Mutations at an antibody interface with an HNH/Endo VII nuclease toxin domain

The target is an HNH/Endo VII superfamily nuclease toxins domain-containing protein from Jiangella anatolica.

Target sequence: MCGTPAPNLTPEGAGRSGAFNQAKRDSGVPTSMSPSRVLPNVNKRDKVQPGRRYEWDLPSAGGGTRTVVIRDDSKGHFWGPGNSQNRGPHFNTQDGGHYDY

Starting antibody Fv, with the heavy and light chains each numbered sequentially: VH: QVQLVQSGAEVRKPGASVKVSCKASGDTFTDYIISWVRQAPGQGLEWMGGIDVSINVINYAQAFQGRVTITANESTSTAYMELSSLRSEDTAIYYCARSESYDTGLDYWGAGTLVTVSS VL: DIQMTQSPSTLSASIGDRVTITCRASEGIYDYLAWYQQKPGKAPKLLIYKSPGLQSGAPSRFSGSGSGTDFTLTISSLQPDDFATYYCQQYYPLPWTFGGGTKLEIK

Modelled complex:
């Protein structure tokens, strides 16, 4: 539980819409493209979290498909009063990007 | 202070389409998740689908697959539900309802729009 | 799709009675369960969210309990205003689904 929280990648003043669109751009998803699926937000330990998981099936350069994932952690994370890792609502990308909203 | 004002009653013939509107009077429409829920006479409630307005993410119940279209217009703070290929079984009151997130219930409801489908 | 089985379908009770309505999900939904009250000619009204959260403005005689698959709505002392139809609703996986309703009638 040590260290600096991940940087916020949301453009200044962009709000929830701008956070989502930036997460899409950074993940190679066209901002006008609707998700292929909207799923429950389940963490790596199969625990249900507030929010949703959005998935897109995109063409792969080699001819198949690839799945891009953006998670909505709609209640953020709370580790206790004063914890430096506490974080408000945000989107996450597969590469670990965080987009506060 | 949130109000959802729905369009008036509609009468249609089988095979037609109907589009119902849901206008929000609050200043935070883009923060809403708008659901459409219908209730046939004497029956229970049925979720048709919904839209997360700020990120334009739309979900439909499988039962309405291919027949329902849900949209929103942010500049008029209005959500729409269009149901096509109407059948007599689609006669129902159609409600719009709002939640703040996928983790909260539907806390504000419109008054409903009666859609009657008859020959 | 998650099926929500609500029982009883009709319940007769007297003012002052303690009333319990049950709702069972066909699969686990954690605590993502809401309860609504509906009176004839009116839209549903949210009473309980994310069981057992009491909605702001709902009377404190209403309480929700349960998690996983088995949920209850309890009215501790029935009042005249409580005669209505009650629906449970799961909102964990899509599509969201409602129970069949419980009509609460005066005895």
């Amino acid at each position: 539980m040590c260290g600096t929280p991940a940087p916020n990648l949301t453009p200044e003043g962009a709000g929830r819409s701008g956070a989502f669109n930036q997460a899409k751009r950074d993940s190679g998803v066209p901002t006008s493209m609707s998700p292929s699926r909207v799923l429950p937000n389940v963490n790596k330990r199969d625990k249900v979290q507030p929010g949703r998981r959005y998935e897109w099936d995109l063409p792969s350069a080699g001819g198949g498909t690839r799945t891009v994932v953006i998670r909505d952690d709609s209640k953020g994370h709370f580790w206790g009063p004063g914890n430096s890792q506490n974080r408000g609502p945000h989107f996450n990308t597969q590469d670990g990007g965080h987009y506060d909203y | 202070q949130v109000q959802l004002v729905q369009s008036g009653a509609e009468v249609r013939k089988p095979g037609a389409s109907v589009k119902v509107s849901c206008k929000a009077s609050g200043d935070t429409f883009t923060d809403y998740i708008i659901s459409w829920v219908r209730q046939a006479p004497g029956q229970g409630l049925e979720w048709m689908g919904g839209i997360d307005v700020s990120i334009n993410v739309i979900n439909y119940a499988q039962a309405f697959q291919g027949r329902v279209t849900i949209t929103a217009n942010e500049s008029t703070s209005t959500a729409y539900m269009e149901l096509s290929s109407l059948r007599s079984e689609d006669t129902a009151i159609y409600y719009c309802a709002r939640s703040e997130s996928y983790d909260t219930g539907l806390d504000y409801w419109g008054a409903g729009t009666l859609v009657t489908v008859s020959s | 799709d998650i099926q929500m089985t609500q029982s009883p379908s009709t319940l007769s009770a007297s003012i002052g009675d303690r009333v319990t309505i049950t709702c069972r999900a066909s699969e686990g939904i954690y605590d993502y369960l809401a309860w609504y009250q509906q009176k004839p000619g009116k839209a549903p009204k949210l009473l309980i969210y994310k069981s057992p959260g009491l909605q702001s403005g709902a009377p404190s005689r209403f309480s929700g309990s349960g998690s996983g698959t088995d949920f209850t709505l309890t009215i501790s002392s029935l009042q005249p205003d409580d005669f209505a139809t009650y629906y449970c609703q799961q909102y964990y996986p899509l599509p969201w689904t409602f129970g069949g309703g419980t009509k609460l009638e005066i005895k």

All structures and binding outcomes here are computational predictions, not experimental measurements.

The first trial, heavy Asp52→Glu + light Tyr92→Glu, is predicted to strengthen binding. Heavy Glu52 keeps the salt bridge to target Arg16 and adds a hydrogen bond to target Tyr54, plausibly through its longer reach. Light Glu92 retains the contact with target Pro40 and the backbone hydrogen bond to target Arg52, but gives up the tyrosine's packing on target Val48. Elsewhere, the backbone of heavy Ile58 gains a bond to target Ser34, while heavy Asp103 stops packing on target Pro50. Both mutations are carried forward as the parent, the best design so far.

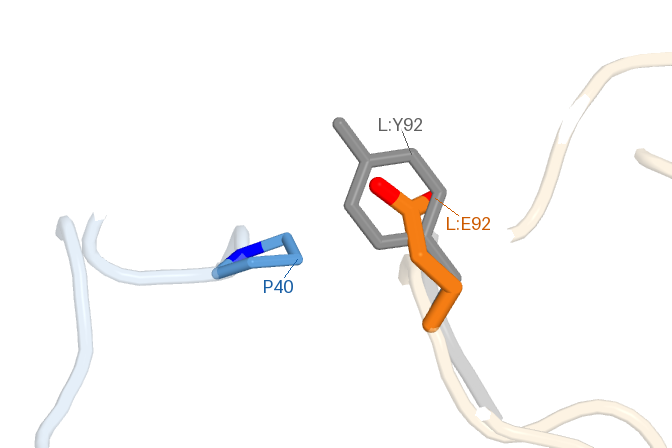
Light Tyr92→Glu near target Pro40, with the old binder laid onto the new pose, the old side chain gray, the new one orange and target residues blue. Each close-up shows one of several predicted models, with close polar atoms joined by dashes; the text follows the consensus of the predictions, so the two can differ.

In the second trial, heavy Tyr102→Trp + light Gly53→Ile + light Glu92→Ser is predicted to strengthen binding. Heavy Trp102 lies against target Val38 and Arg52 as the tyrosine did, offering a broader ring but losing a backbone hydrogen bond to that arginine. Light Ser92 leaves target Pro40 yet keeps its backbone bond to target Arg52, and light position 53 makes no stable contact before or after. Light Leu94 also gains a backbone-to-backbone hydrogen bond with target Val38. The credit cannot be divided, and all three mutations enter the parent.

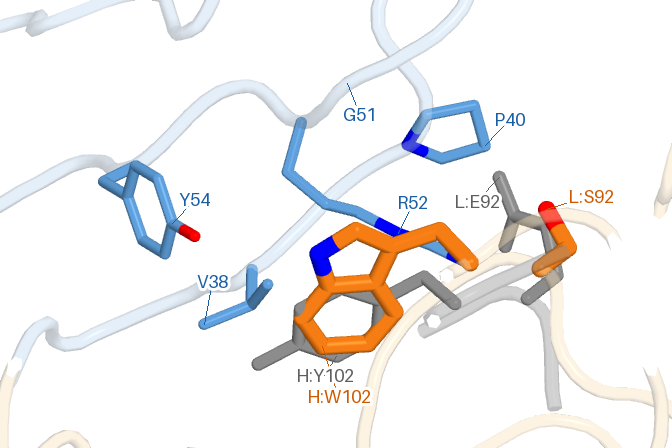
Heavy Tyr102→Trp and light Glu92→Ser with target Val38, Pro40, Gly51, Arg52 and Tyr54.

The third trial, heavy Asn59→Leu + light Tyr30→His + light Ser92→Tyr, weakens predicted binding. Heavy Leu59 packs on target Val38, which the asparagine only grazed. Light His30 keeps target Val48 and bonds to the backbone of target Asp46, but loses the tyrosine's packing on target Pro40 and Val42. Light Tyr92 reaches target Pro40, while the backbone bonds from light 91 and 92 to target Arg52, and from light Leu94 to target Val38, disappear. These losses seem to outweigh both the new packing and the relief of a like-charge approach between heavy Glu52 and target Asp72. The parent is retained.

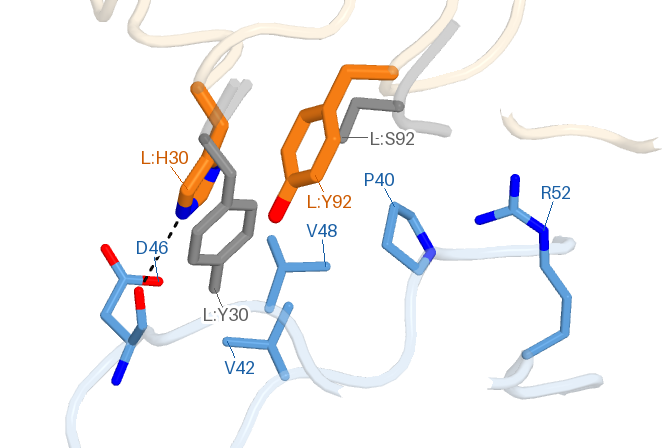
Light Tyr30→His and light Ser92→Tyr with target Pro40, Val42, Asp46, Val48 and Arg52.

Heavy Ser54→Tyr + heavy Asn56→Ser, the fourth trial, is predicted to weaken binding greatly. The small hydroxyl side chain of heavy Ser54 hydrogen-bonds to target Arg16, whereas the tyrosine only brushes target Ser17. Heavy position 56 stays in marginal contact with target Ser34. A new salt bridge from heavy Asp31 to target Arg16 does not rescue the variant, which is discarded.

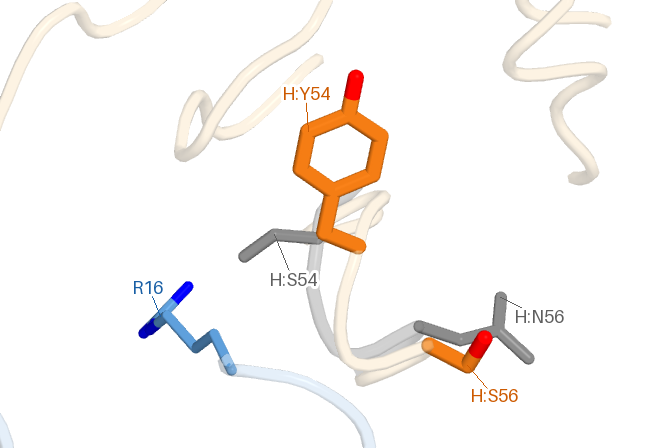
Heavy Ser54→Tyr and heavy Asn56→Ser with target Arg16.

With heavy Ser54→Tyr + light Pro93→Thr, the fifth trial predicts much weaker binding. Here the tyrosine packs on target Arg16, again without the serine's hydrogen bond. Light Thr93 packs on target Leu39, replacing the proline's faint contacts along target Val38 to Pro40 and with Arg52. The mutation shared with the previous trial points to heavy position 54, although removing a proline may also loosen the light-chain loop. Neither change is kept.

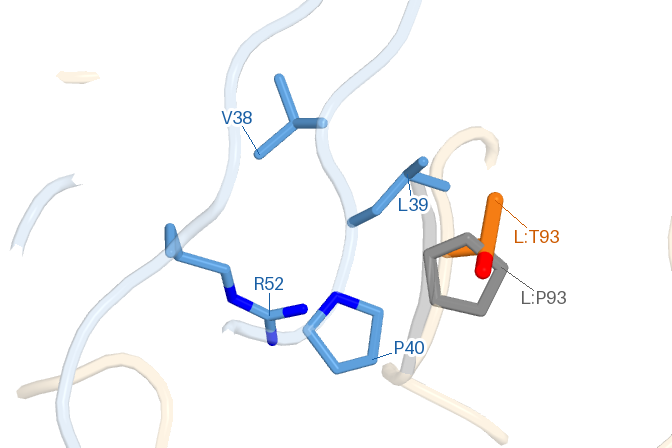
Light Pro93→Thr with target Val38, Leu39, Pro40 and Arg52.

The sixth trial combines heavy Val57→Lys + light Lys50→Trp, and predicted binding falls sharply. In the parent, heavy Val57 sits against target Phe20, Pro35 and Tyr54, while light Lys50 scarcely meets target Val48. The variant cannot be placed reliably on the target, so its contacts are unknown. A long, charged lysine would be a poor match for that largely nonpolar patch, but the tryptophan may contribute too. The parent stands.

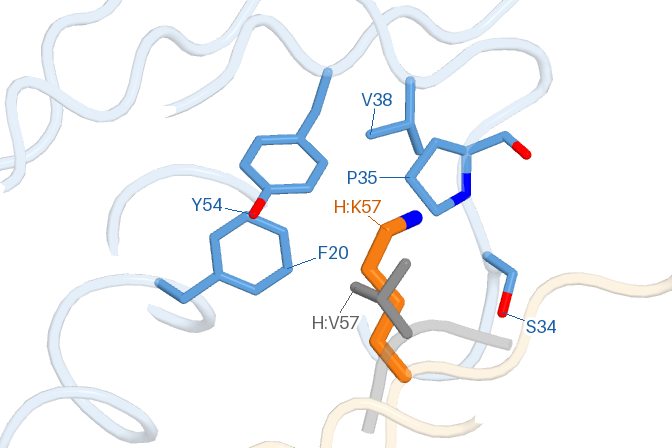
Heavy Val57→Lys, with the variant laid onto the parent's pose, beside target Phe20, Ser34, Pro35, Val38 and Tyr54.

In the seventh trial, heavy Ser54→Gly + light Pro93→Leu is predicted to weaken binding. Glycine has no side chain to bond with target Arg16 and only skims target Ser17. Light Leu93 exchanges the proline's faint contacts for packing on target Leu39. Heavy Trp102 gains a hydrogen bond to target Tyr54, but light Leu94 loses its backbone bond with target Val38. The variant is dropped, and it suggests that bulk alone is not the difficulty at heavy 54.

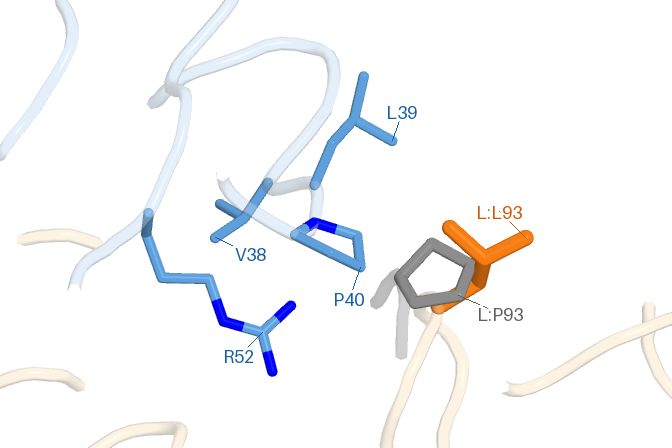
Light Pro93→Leu with target Val38, Leu39, Pro40 and Arg52.

For the eighth trial, heavy Asp103→Leu + light Tyr32→Asn + light Ser92→Phe, the prediction is a large loss of binding. No dependable pose emerges. In the parent, heavy Asp103 lies at the fringe of target Pro50, light Tyr32 packs on target Pro40 and Val48, and light Ser92 bonds through its backbone to target Arg52. Replacing an aromatic ring with a small amide could forfeit that packing, though the cause is unresolved. None of the mutations is retained.

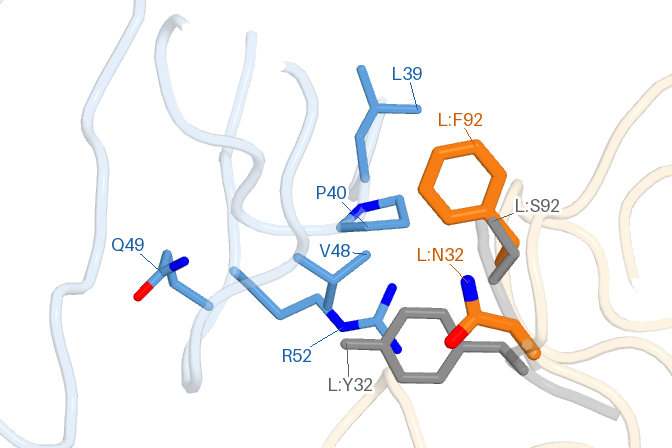
Light Ser92→Phe and light Tyr32→Asn, with the variant laid onto the parent's pose, beside target Leu39, Pro40, Val48, Gln49 and Arg52.

The ninth trial, light Tyr32→Ala + light Ser92→Asn, is predicted to weaken binding severely. Alanine makes no lasting contact where the tyrosine covered target Pro40 and Val48. Light Asn92 packs on target Pro40 but lacks the backbone bond to target Arg52. Added packing of light Pro93 on target Leu39 apparently cannot compensate, and the parent is unchanged.

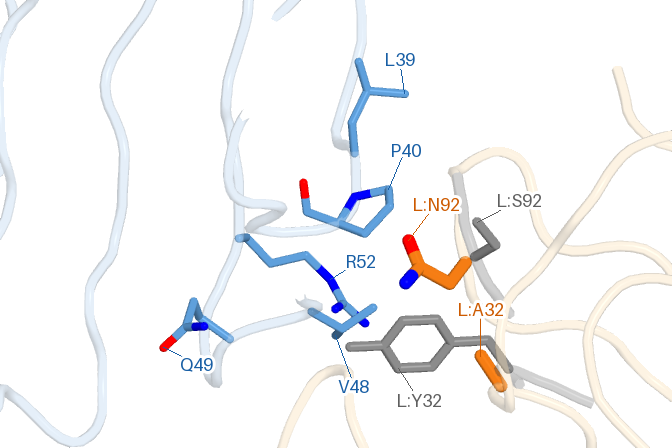
Light Ser92→Asn and light Tyr32→Ala with target Leu39, Pro40, Val48, Gln49 and Arg52.

Heavy Asp103→Ser + light Ser92→Arg, in the tenth trial, leaves predicted binding far weaker. The pose is too uncertain to show what becomes of the slight contact with target Pro50 or the backbone bond to target Arg52. Together the mutations remove a negative charge and add a positive one near that arginine, so unfavorable electrostatics is one possible explanation. Both are set aside.

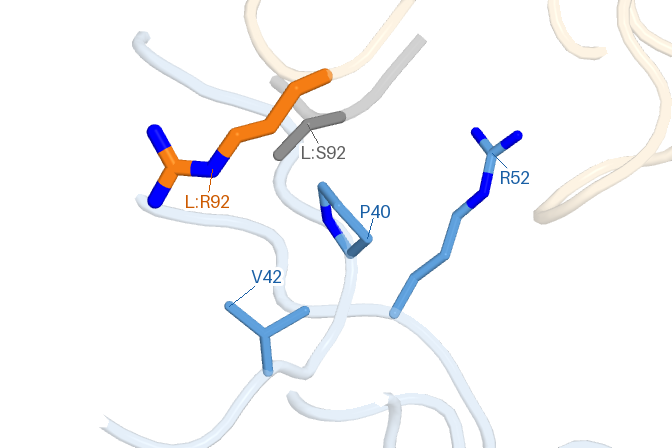
Light Ser92→Arg with target Pro40, Val42 and Arg52.

The eleventh trial, light Tyr32→Leu + light Ser92→Tyr, brings a steep drop in predicted binding. Leucine preserves the packing on target Pro40 and Val48. Light Tyr92 again meets target Pro40 without bonding to target Arg52, while light Tyr30 loses that proline and light Leu94 loses its backbone bond with target Val38. Tyrosine at light 92 did make the arginine bond in the starting design, so its effect appears to depend on its surroundings. The parent remains in place.

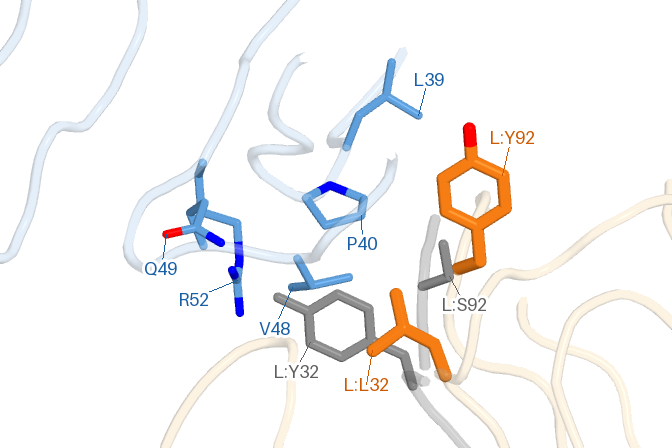
Light Tyr32→Leu and light Ser92→Tyr with target Leu39, Pro40, Val48, Gln49 and Arg52.

In the twelfth trial, heavy Ser54→Ile + light Pro93→Glu is predicted to weaken binding and is not adopted. Isoleucine only grazes target Arg16 and Ser17, and light Glu93 packs on target Leu39 in place of the proline's faint contacts. Tyrosine, glycine and isoleucine at heavy 54 all lose the hydrogen bond to target Arg16. That is a plausible common cause, although each is accompanied by another mutation.

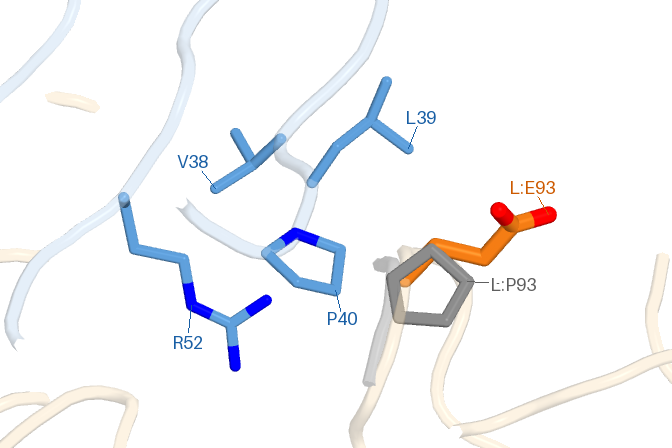
Light Pro93→Glu with target Val38, Leu39, Pro40 and Arg52.

Heavy Ile55→Leu + light Tyr30→Val + light Tyr32→Asn, the thirteenth trial, is predicted to weaken binding substantially. Heavy Leu55 keeps target Arg16 and Phe20 but trades target Tyr54 for Phe91. Light Val30 loses the tyrosine's packing on target Pro40, Val42 and Val48 and its hydrogen bond to target Asp46, and light Asn32 retains only a trace of contact with target Pro40. Uncovering this target loop probably costs more than is gained as heavy Glu52 moves clear of target Asp72. The variant is discarded.

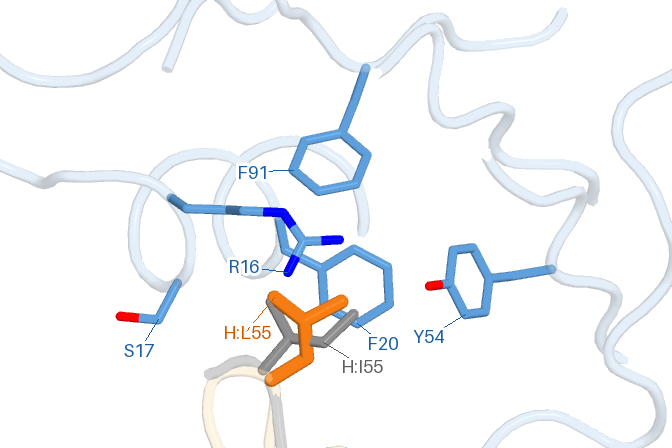
Heavy Ile55→Leu with target Arg16, Ser17, Phe20, Tyr54 and Phe91.

The fourteenth trial, heavy Trp102→Phe + light Ser92→Arg, gives much weaker predicted binding. Phenylalanine keeps the packing on target Val38 and Arg52 and adds a backbone bond to the latter. Light Arg92 packs on target Pro40, but light 91 and 92 lose their backbone bonds to target Arg52, as does light Leu94 with target Val38. The damage therefore seems to lie mainly in the light-chain loop, and the parent is kept.

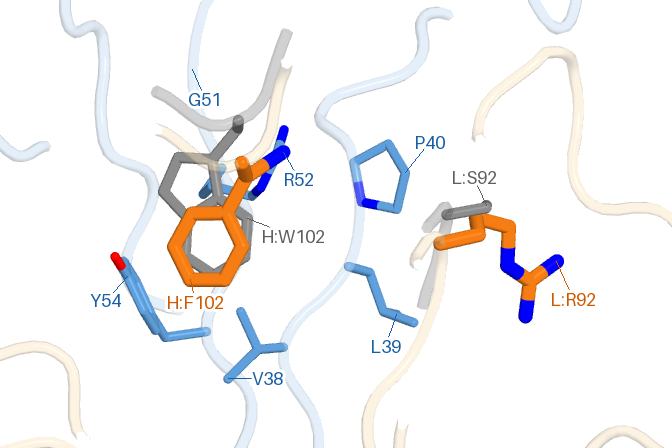
Heavy Trp102→Phe and light Ser92→Arg with target Val38, Leu39, Pro40, Gly51, Arg52 and Tyr54.

In the fifteenth trial, heavy Asn59→Phe + heavy Ser99→Ala is predicted to strengthen binding. The asparagine grazes target Pro35 and Val38, and the phenylalanine extends this faint contact to target Ser36 and Arg37. Heavy position 99 has no stable target contact in either form. The contacts do little to explain the gain, and both mutations are carried forward.

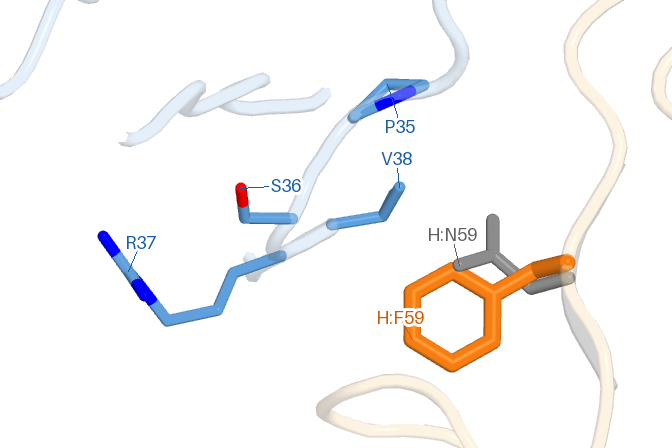
Heavy Asn59→Phe with target Pro35, Ser36, Arg37 and Val38.

This variant is the best overall, with a confidently modelled interface and far stronger predicted binding than the start. It carries heavy Asp52→Glu + Asn59→Phe + Ser99→Ala + Tyr102→Trp and light Gly53→Ile + Tyr92→Ser.

Final sequence: VH: QVQLVQSGAEVRKPGASVKVSCKASGDTFTDYIISWVRQAPGQGLEWMGGIEVSINVIFYAQAFQGRVTITANESTSTAYMELSSLRSEDTAIYYCARAESWDTGLDYWGAGTLVTVSS VL: DIQMTQSPSTLSASIGDRVTITCRASEGIYDYLAWYQQKPGKAPKLLIYKSPILQSGAPSRFSGSGSGTDFTLTISSLQPDDFATYYCQQYSPLPWTFGGGTKLEIK

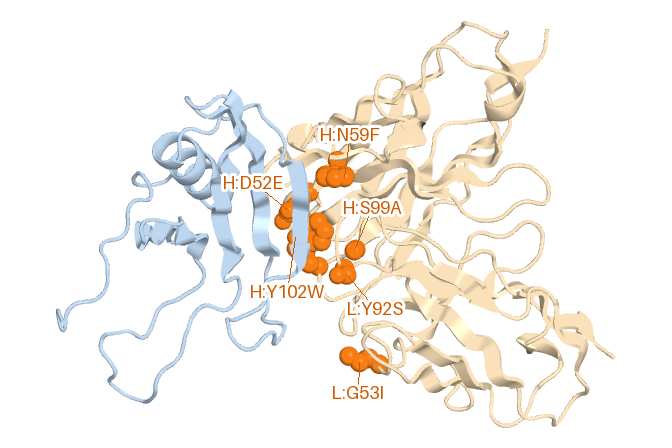
The whole final complex, with the target pale blue, the binder pale orange and side chains that differ from the start as orange spheres.

Within the limits of mutations tested in combination, the predictions favor polar partners for target Arg16: glutamate at heavy 52, which also reaches target Tyr54, and serine at heavy 54. Beside them, the branched nonpolar heavy Ile55 and Val57 cover target Phe20 and Tyr54, and the backbone of heavy Ile58 bonds to target Ser34. An aromatic ring at heavy 102, tryptophan in the best design, lies against target Val38 and Arg52. Tyrosines at light 30 and 32 cover target Pro40 and Val48, with the former also bonding to target Asp46. Serine at light 92 and proline at light 93 suit a loop whose backbone bonds to target Arg52 through light 91 and 92, and to target Val38 through light Leu94.

The predictions argue against removing the heavy 54 hydroxyl group from its short side chain, shrinking either of those light-chain tyrosines, or placing a positive charge at heavy 57 or light 92. They also disfavor extra packing on target Leu39 or Pro40 when it comes at the expense of the backbone hydrogen bonds.